# A nanobody against a Saprospirales monooxygenase

A tryptophan on a helix marks this site on the antibiotic biosynthesis monooxygenase from a Saprospirales bacterium. Beside it, helix and strand residues form a hydrophobic patch rimmed with charged and polar side chains. The binder is a 125-residue nanobody. All structures and outcomes here are computed, with no experiment behind them.

Target sequence: MIKRIVKLRIRLEEQETFKALFLQSKSTIQSFDCYHVECLQAIDNPYIFFTYSHWASVEALNEYRNSDEFATIWKKTKALFGDRAEAWSTEEVITRDNK

Starting nanobody: QVQLVESGGGSVQAGGSLRLSCAASGNIDLLYAMGWFRQGPGKEREGVASIVTDDGSTYYTDSVKGRFTISQDNAKNTIYLQMNSLKPEDTAMYFCAGAPPFTSDFLSVISFTYWGRGTQVTVSS

Structure prediction before any mutation:
């Protein structure tokens, strides 16, 4: 299970456009075995957004990232950037008391 | 889909130079970054150099800094690796690789999803 974090810096004049683009894209993203995706905006800095998503596997994430659907979403999204996006694929840190 | 085709490998004496090329075709919008990885005999594949296609930022593993230069020709969807002052430890199969958008680690194998077939570089002492 992959928990993916994307940090986006969206030009201030494009924020409503970006929010609309995320909403339009959500069902497409979830069709690639993404069982959770949400968009977050920094409270103190509206320039900064995050997407937080859960993927069944690295393979599921890569199927999306290699798709024509993603290429279309990416092209529209990068037109709105004020600066480079950053992304991390993470896994939950599991700590067991009996280990 | 994206296809990557390497060329320019070969054999050279230590201290020599080689220039690798990698031509990309297919859905170029999926190529946010391109780079070179290498795998020596009995070793894991490791990042060598990479470039972010949109802004031209470059990244190098420490062992090649000052000796290798990555560059791009966006009109030809091609990257190059100029390898100078070659050492026997540079002997490896060199792979061209591509990373899709939303990649943040440009020297990690796990970040790259498109791979060429590789070109052999052999450096004799």
């Amino acid at each position: 299970m992959i928990k993916r974090i994307v940090k986006l810096r969206i030009r201030l004049e494009e924020q409503e456009t970006f929010k609309a683009l995320f909403l339009q894209s959500k069902s497409t993203i979830q069709s690639f075995d993404c069982y959770h995706v949400e968009c977050l905006q920094a409270i103190d800095n509206p320039y900064i957004f995050f997407t937080y998503s859960h993927w069944a596997s690295v393979e599921a994430l890569n199927e999306y990232r290699n798709s024509d659907e993603f290429a279309t979403i990416w092209k529209k999204t990068k037109a709105l950037f004020g600066d480079r996006a950053e992304a991390w694929s993470t896994e939950e840190v599991i700590t067991r008391d009996n280990k | 889909q994206v296809q990557l085709v390497e060329s320019g490998g070969g054999s050279v004496q230590a201290g020599g130079s080689l220039r690798l090329s990698c031509a990309a075709s297919g859905n170029i919008d999926l190529l946010y970054a391109m780079g070179w990885f290498r795998q020596g005999p009995g070793k894991e594949r490791e990042g060598v150099a990479s470039i972010v296609t949109d802004d031209g930022s470059t990244y190098y593993t420490d062992s090649v800094k000052g000796r290798f230069t990555i560059s791009q020709d966006n009109a030809k969807n091609t990257i190059y690796l100029q390898m100078n002052s070659l050492k026997p430890e540079d002997t490896a199969m060199y792979f061209c690789a591509g990373a899709p958008p939303f990649t943040s680690d440009f020297l990690s194998v796990i970040s790259f999803t498109y791979w060429g077939r590789g070109t052999q570089v052999t450096v004799s002492s």

Numbering runs sequentially along each chain and follows no antibody scheme. The tryptophan is the target's W74, and the binder's Y32, P101 and F102 all rest against it. CDR1 also meets the target's N66, D68, A71 and K75, CDR2 faces K78 and R84, and CDR3 spans the patch. Each variant is made from the current lead, the best design so far, and compared with it.

## The hydrophobic patch and its rim

The first variant has F to Y at position 102 and F to W at position 106, and here predicted binding holds about steady. Like the phenylalanine, Y102 lies against the target's V6, L8, F70, W74, F81 and A85, with backbone hydrogen bonds to R4 and R65. Either residue at 106 only grazes the target's R84. The starting design remains the lead.

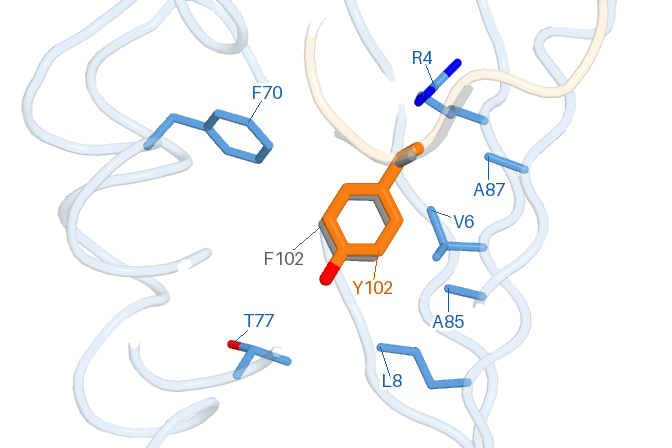
F to Y at position 102, with the old side chain gray, the new one orange and target residues, including V6, L8 and F70, blue. In every panel, a dashed line is a polar contact in that particular model; only those that persist from model to model count as bonds in the text.

With D to L at position 54 and F to W at position 102, the prediction flags a large affinity loss. The leucine gives up a salt bridge to the target's K78, while the tryptophan brings a bigger ring to the patch. The complex cannot be modelled reliably, and this variant does not separate the two effects.

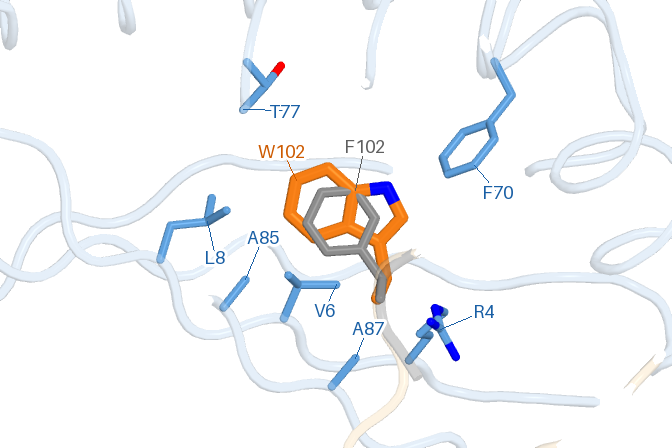
F to W at position 102, among the target's V6, L8, F70 and A85.

After L to I at position 30 and T to D at position 113, predicted binding deteriorates sharply. In the lead, L30 rests on the target's N66 and A71, while T113 touches N62 and hydrogen-bonds to N66. Altered branching or a new charge could disturb this edge, but there is no dependable structure to check.

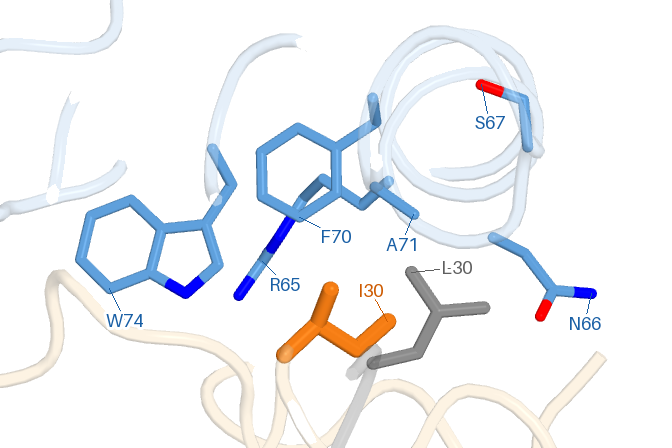
L to I at position 30, near the target's N66, F70 and A71.

The variant with T to Y at position 103 and F to I at position 106 is expected to bind far less tightly than the current lead. Its placement is uncertain. T103 hydrogen-bonds to the target's R65, which a much longer tyrosine may be unable to do. F106 hardly reaches the target, though it could support the binder's own loop.

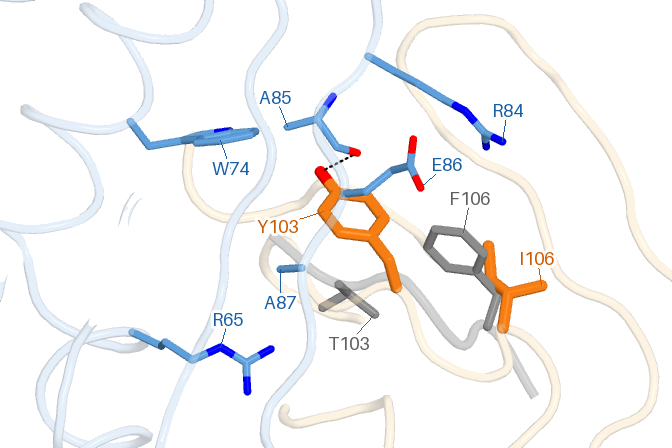
T to Y at position 103 and F to I at position 106, with the target's R65, W74 and R84.

## CDR1 and its neighbours around the target's W74

Given Y to W at position 32 alone, predicted binding drops. Y32 leans on the target's W74, and with tryptophan there the nanobody finds no convincing position. Being aromatic is apparently not enough, and the ring's size or its hydroxyl may matter.

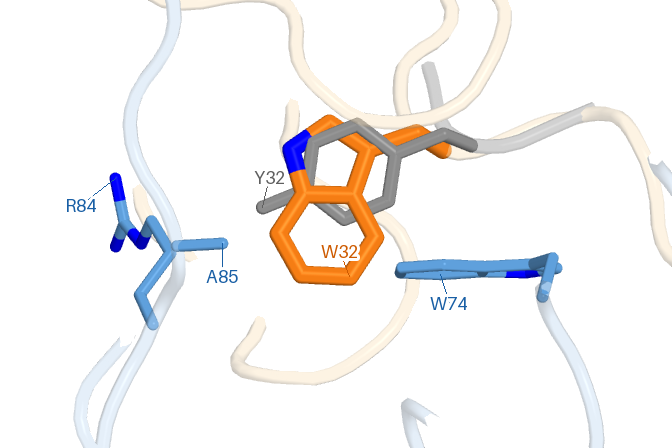
Y to W at position 32, beside the target's W74 and R84.

Here Y to L at position 32, with D to S at position 54, lowers predicted binding. The substitutions remove the ring that meets the target's W74 and the charge that pairs with K78. Either loss could be responsible, and the model is too uncertain to show what replaces them.

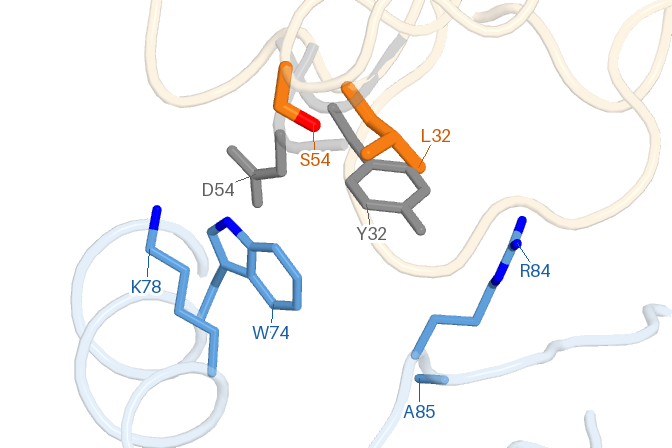
Y to L at position 32 and D to S at position 54, with the target's W74, K78 and R84.

For L to K at position 30 with F to W at position 102, the prediction suggests little change in affinity. K30 trades leucine's packing for a hydrogen bond to the backbone of the target's N66 and a salt bridge to D68. W102 keeps the hydrophobic contacts and adds the target's T77, but loses the backbone bond to R65.

Elsewhere, the binder's S104 gains contacts with the target's E86, A87 and W88, while its N27, Y32 and T103 let go of D68, W74 and R65, respectively. Gains and losses seem to cancel, and the lead stays. Since tryptophan can fit at 102, at least alongside K30, suspicion for the earlier loss shifts toward leucine at 54.

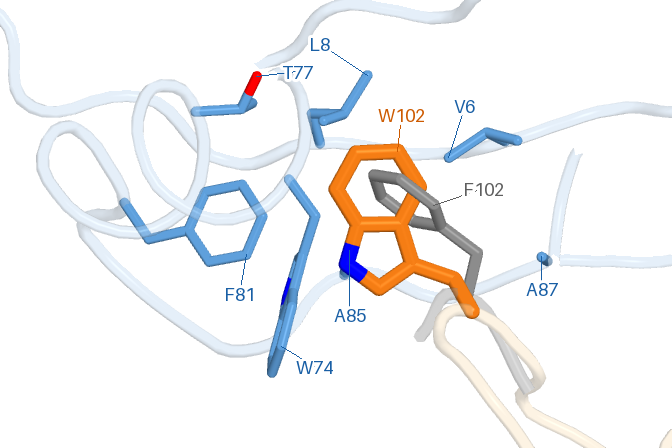
F to W at position 102, among the target's L8, W74, T77 and F81.

After L to I at position 30 and T to G at position 103, modelled binding deteriorates. Glycine has no side chain to bond with the target's R65 and may loosen CDR3, while isoleucine reshapes the surface offered to N66 and A71. No clear arrangement emerges, and neither substitution can be blamed alone.

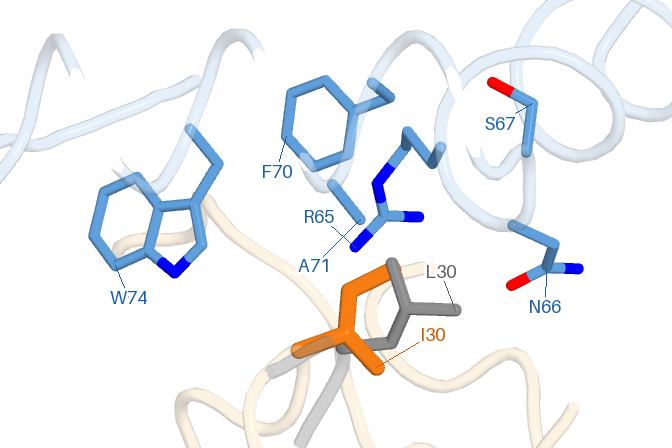
L to I at position 30, with the target's R65, N66 and A71.

The variant with L to Y at position 30 and Y to W at position 114 is expected to bind much less tightly than the current lead. Both original residues touch the target's N66, and Y114 also hydrogen-bonds to it. Larger side chains might crowd that spot, although their contacts cannot be assigned.

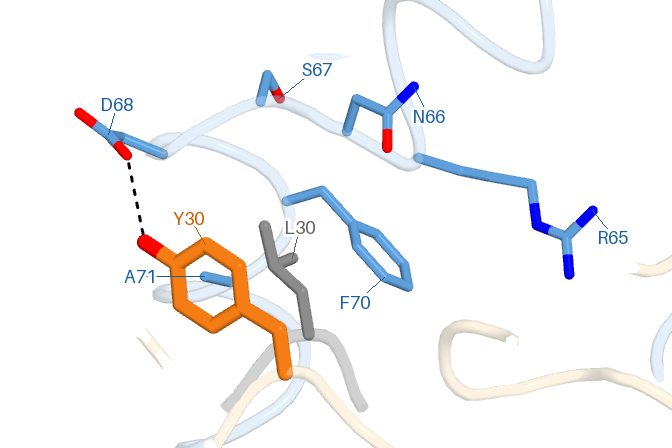
L to Y at position 30, near the target's N66, D68 and A71.

## The polar flanks at the target's N66 and R84

Given F to A at position 112 and T to D at position 113, predicted binding drops, and the binding mode is unresolved. F112 has no consistent contact with the target, so any role is probably in shaping CDR3. Aspartate puts a charge where threonine meets the target's N62 and N66. Both variants with D113 fare worse, though each has another substitution.

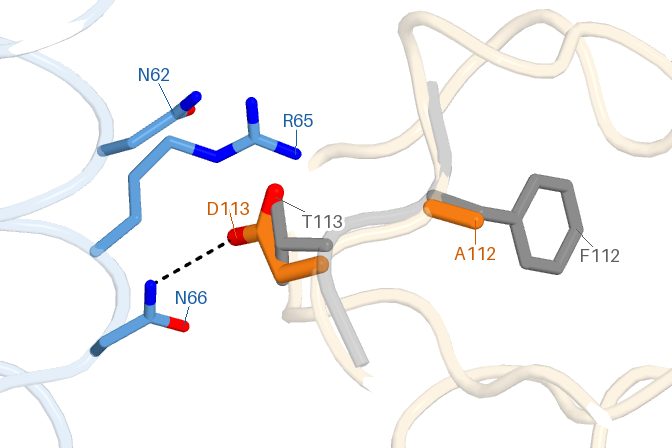
F to A at position 112 and T to D at position 113, with the target's N62, R65 and N66.

Here Y to I at position 32, with D to Y at position 55, weakens predicted binding. The first removes the ring beside the target's W74, and the second removes the carboxylate paired with R84. Both are plausible costs, but the model offers no trustworthy view of the new side chains.

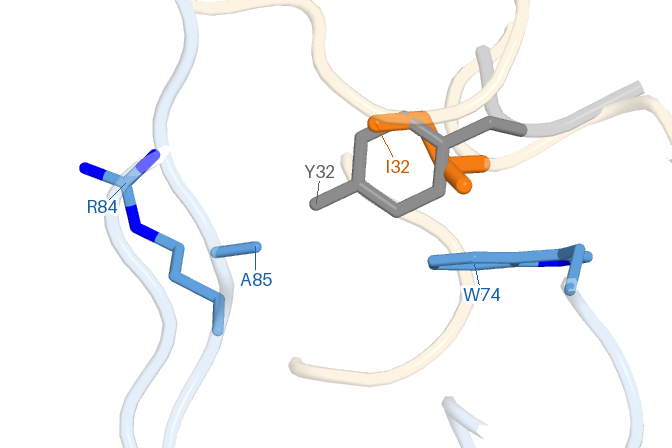
Y to I at position 32, beside the target's W74, R84 and A85.

With P to L at position 100 and Y to N at position 114, the prediction flags an affinity gain. L100 keeps proline's backbone hydrogen bond and packing with the target's R65 and extends to N66. N114 only brushes N66, giving up tyrosine's hydrogen bond. Leucine may take over the job of covering N66, though the credit belongs to the pair. This becomes the current lead, and both substitutions carry forward.

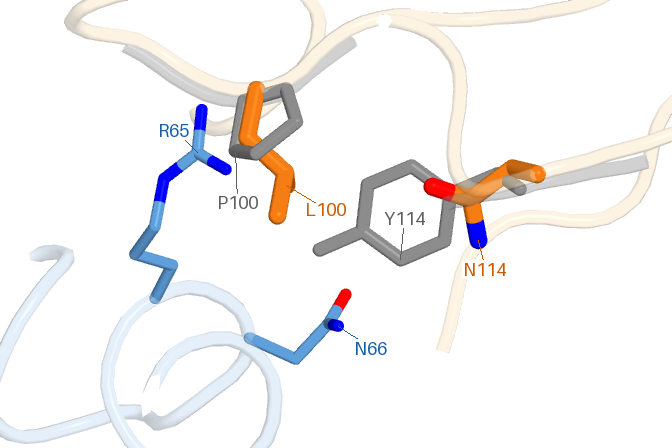
P to L at position 100 and Y to N at position 114, with the target's R65 and N66.

## The tip of CDR3

After L to F at position 100 and S to R at position 104, predicted binding deteriorates badly, leaving no well-defined complex. A rigid ring may fit the target's R65 and N66 less well than leucine. S104 hydrogen-bonds to the backbone of the target's A87, and arginine would bring length and positive charge to a site already rich in arginines.

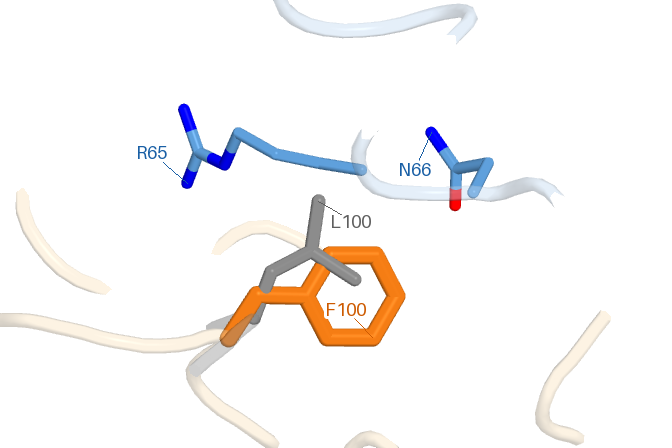
L to F at position 100, beside the target's R65 and N66.

The variant with only F to Y at position 102 is expected to bind more tightly than the current lead, and replaces it. Y102 keeps the same hydrophobic partners and the backbone bond to the target's R4, so its own contacts do not explain the gain. The binder's Y32 gains a hydrogen bond to the target's R84, perhaps through slight resettling. Y102 makes no clear difference in the first variant, so either W106 masks the benefit there or it depends on the changes at 100 and 114.

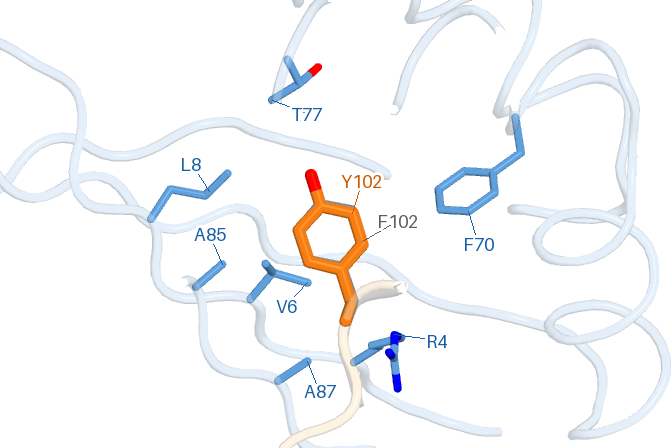
F to Y at position 102, among the target's R4, V6, L8 and F70.

Given P to N at position 101 and Y to I at position 102, predicted binding drops steeply. P101 nestles against the target's F70 and W74 while its backbone bonds to R65, and Y102 covers the patch. The variant cannot be placed with confidence. Asparagine probably sacrifices rigidity and nonpolar contact, and isoleucine lacks the ring's reach.

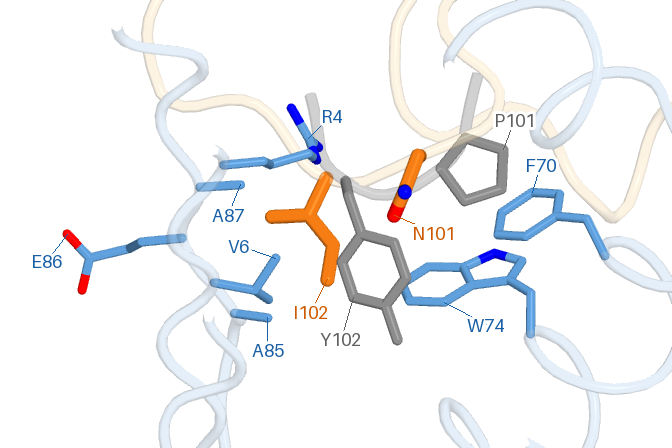
P to N at position 101 and Y to I at position 102, with the target's V6, F70 and W74.

## CDR1 along the helical edge

Here L to F at position 30, on its own, greatly lowers predicted binding. In the current lead, L30 touches the target's N66, F70 and A71. Phenylalanine keeps N66 and A71 but loses F70, suggesting that a flat ring cannot tuck in as leucine does. So modest a change may not fully explain so large a loss.

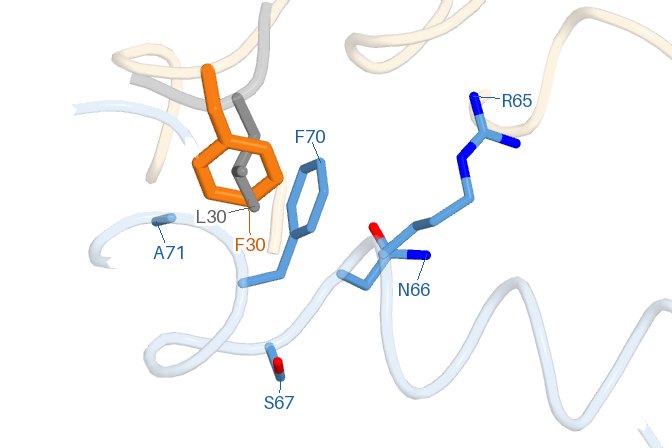
L to F at position 30, near the target's N66, F70 and A71.

For D to Q at position 29 with T to F at position 103, the prediction points to a large affinity loss. Glutamine cannot keep the salt bridge to the target's K75, and phenylalanine lacks the hydroxyl that threonine offers R65. The new geometry is uncertain, and either change could account for the result.

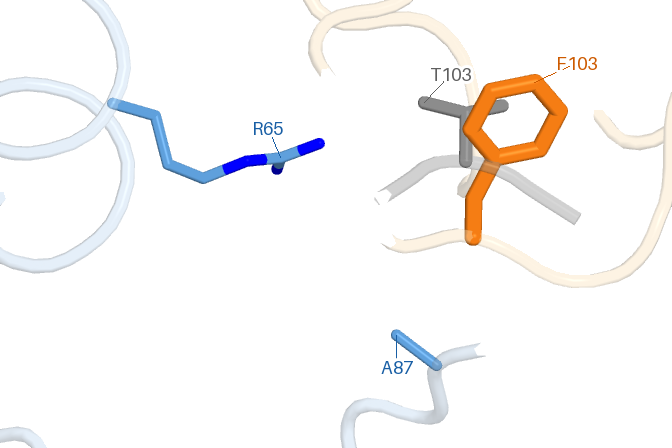
T to F at position 103, with the target's R65 and A87.

After L to M at position 30 and T to A at position 113, computed binding deteriorates. M30 holds the target's F70 and A71 but loses N66, and A113 gives up an already faint contact with N62. The binder's N27 and Y32 lose their hydrogen bonds to D68 and R84, which a backbone bond gained between L100 and the target's R65 apparently does not offset.

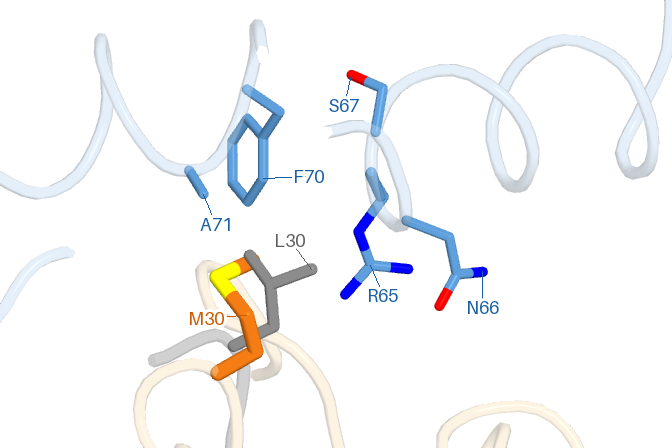
L to M at position 30, beside the target's N66, F70 and A71.

The variant with N to R at position 27 and I to L at position 110 is expected to bind more tightly than the current lead, and both substitutions are kept. Where N27 hydrogen-bonds to the target's D68, R27 lies against it and forms a salt bridge. Neither residue at 110 makes lasting contact with the target, so the charge pair is the likelier cause, though it is not tested alone.

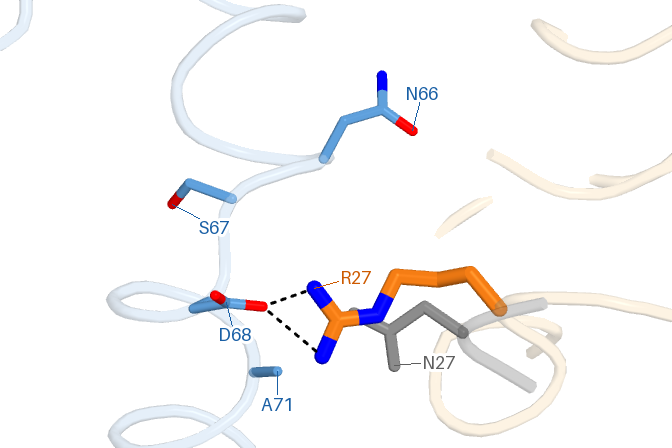
N to R at position 27, with the target's N66, D68 and A71.

## The interface as a whole

That last variant is the best overall: QVQLVESGGGSVQAGGSLRLSCAASGRIDLLYAMGWFRQGPGKEREGVASIVTDDGSTYYTDSVKGRFTISQDNAKNTIYLQMNSLKPEDTAMYFCAGALPYTSDFLSVLSFTNWGRGTQVTVSS

It differs from the start by R27, L100, Y102, L110 and N114. It is predicted to bind far better than the starting design, with moderate confidence in the modelled interface.

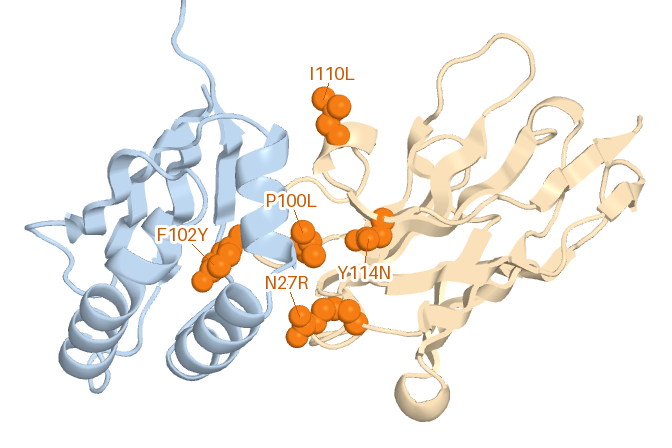
The final complex, with the target pale blue, the binder pale orange and side chains that differ from the start as orange spheres.

The predictions favor an aromatic residue at binder position 102, covering the target's V6, L8, F70, W74, F81 and A85. Tyrosine does better than phenylalanine once L100 and N114 are present. Around it, the favored binder has leucine at 100 against the target's R65 and N66, proline at 101 against F70 and W74, and small hydroxyl residues at 103 and 104 bonding to R65 and the A87 backbone.

At the rim, the predictions favor complementary charges: the binder's R27 for the target's D68, D54 for K78, and D55 for R84, supported by hydrogen bonds from the binder's S57 and Y59. They also favor keeping leucine at 30 and tyrosine at 32.

The clearest things to avoid are phenylalanine at 30 and tryptophan at 32, each of which lowers predicted binding by itself. Removing the binder's acidic rim residues, replacing T103 or putting aspartate at 113 also looks unfavorable, although that evidence comes only from paired substitutions.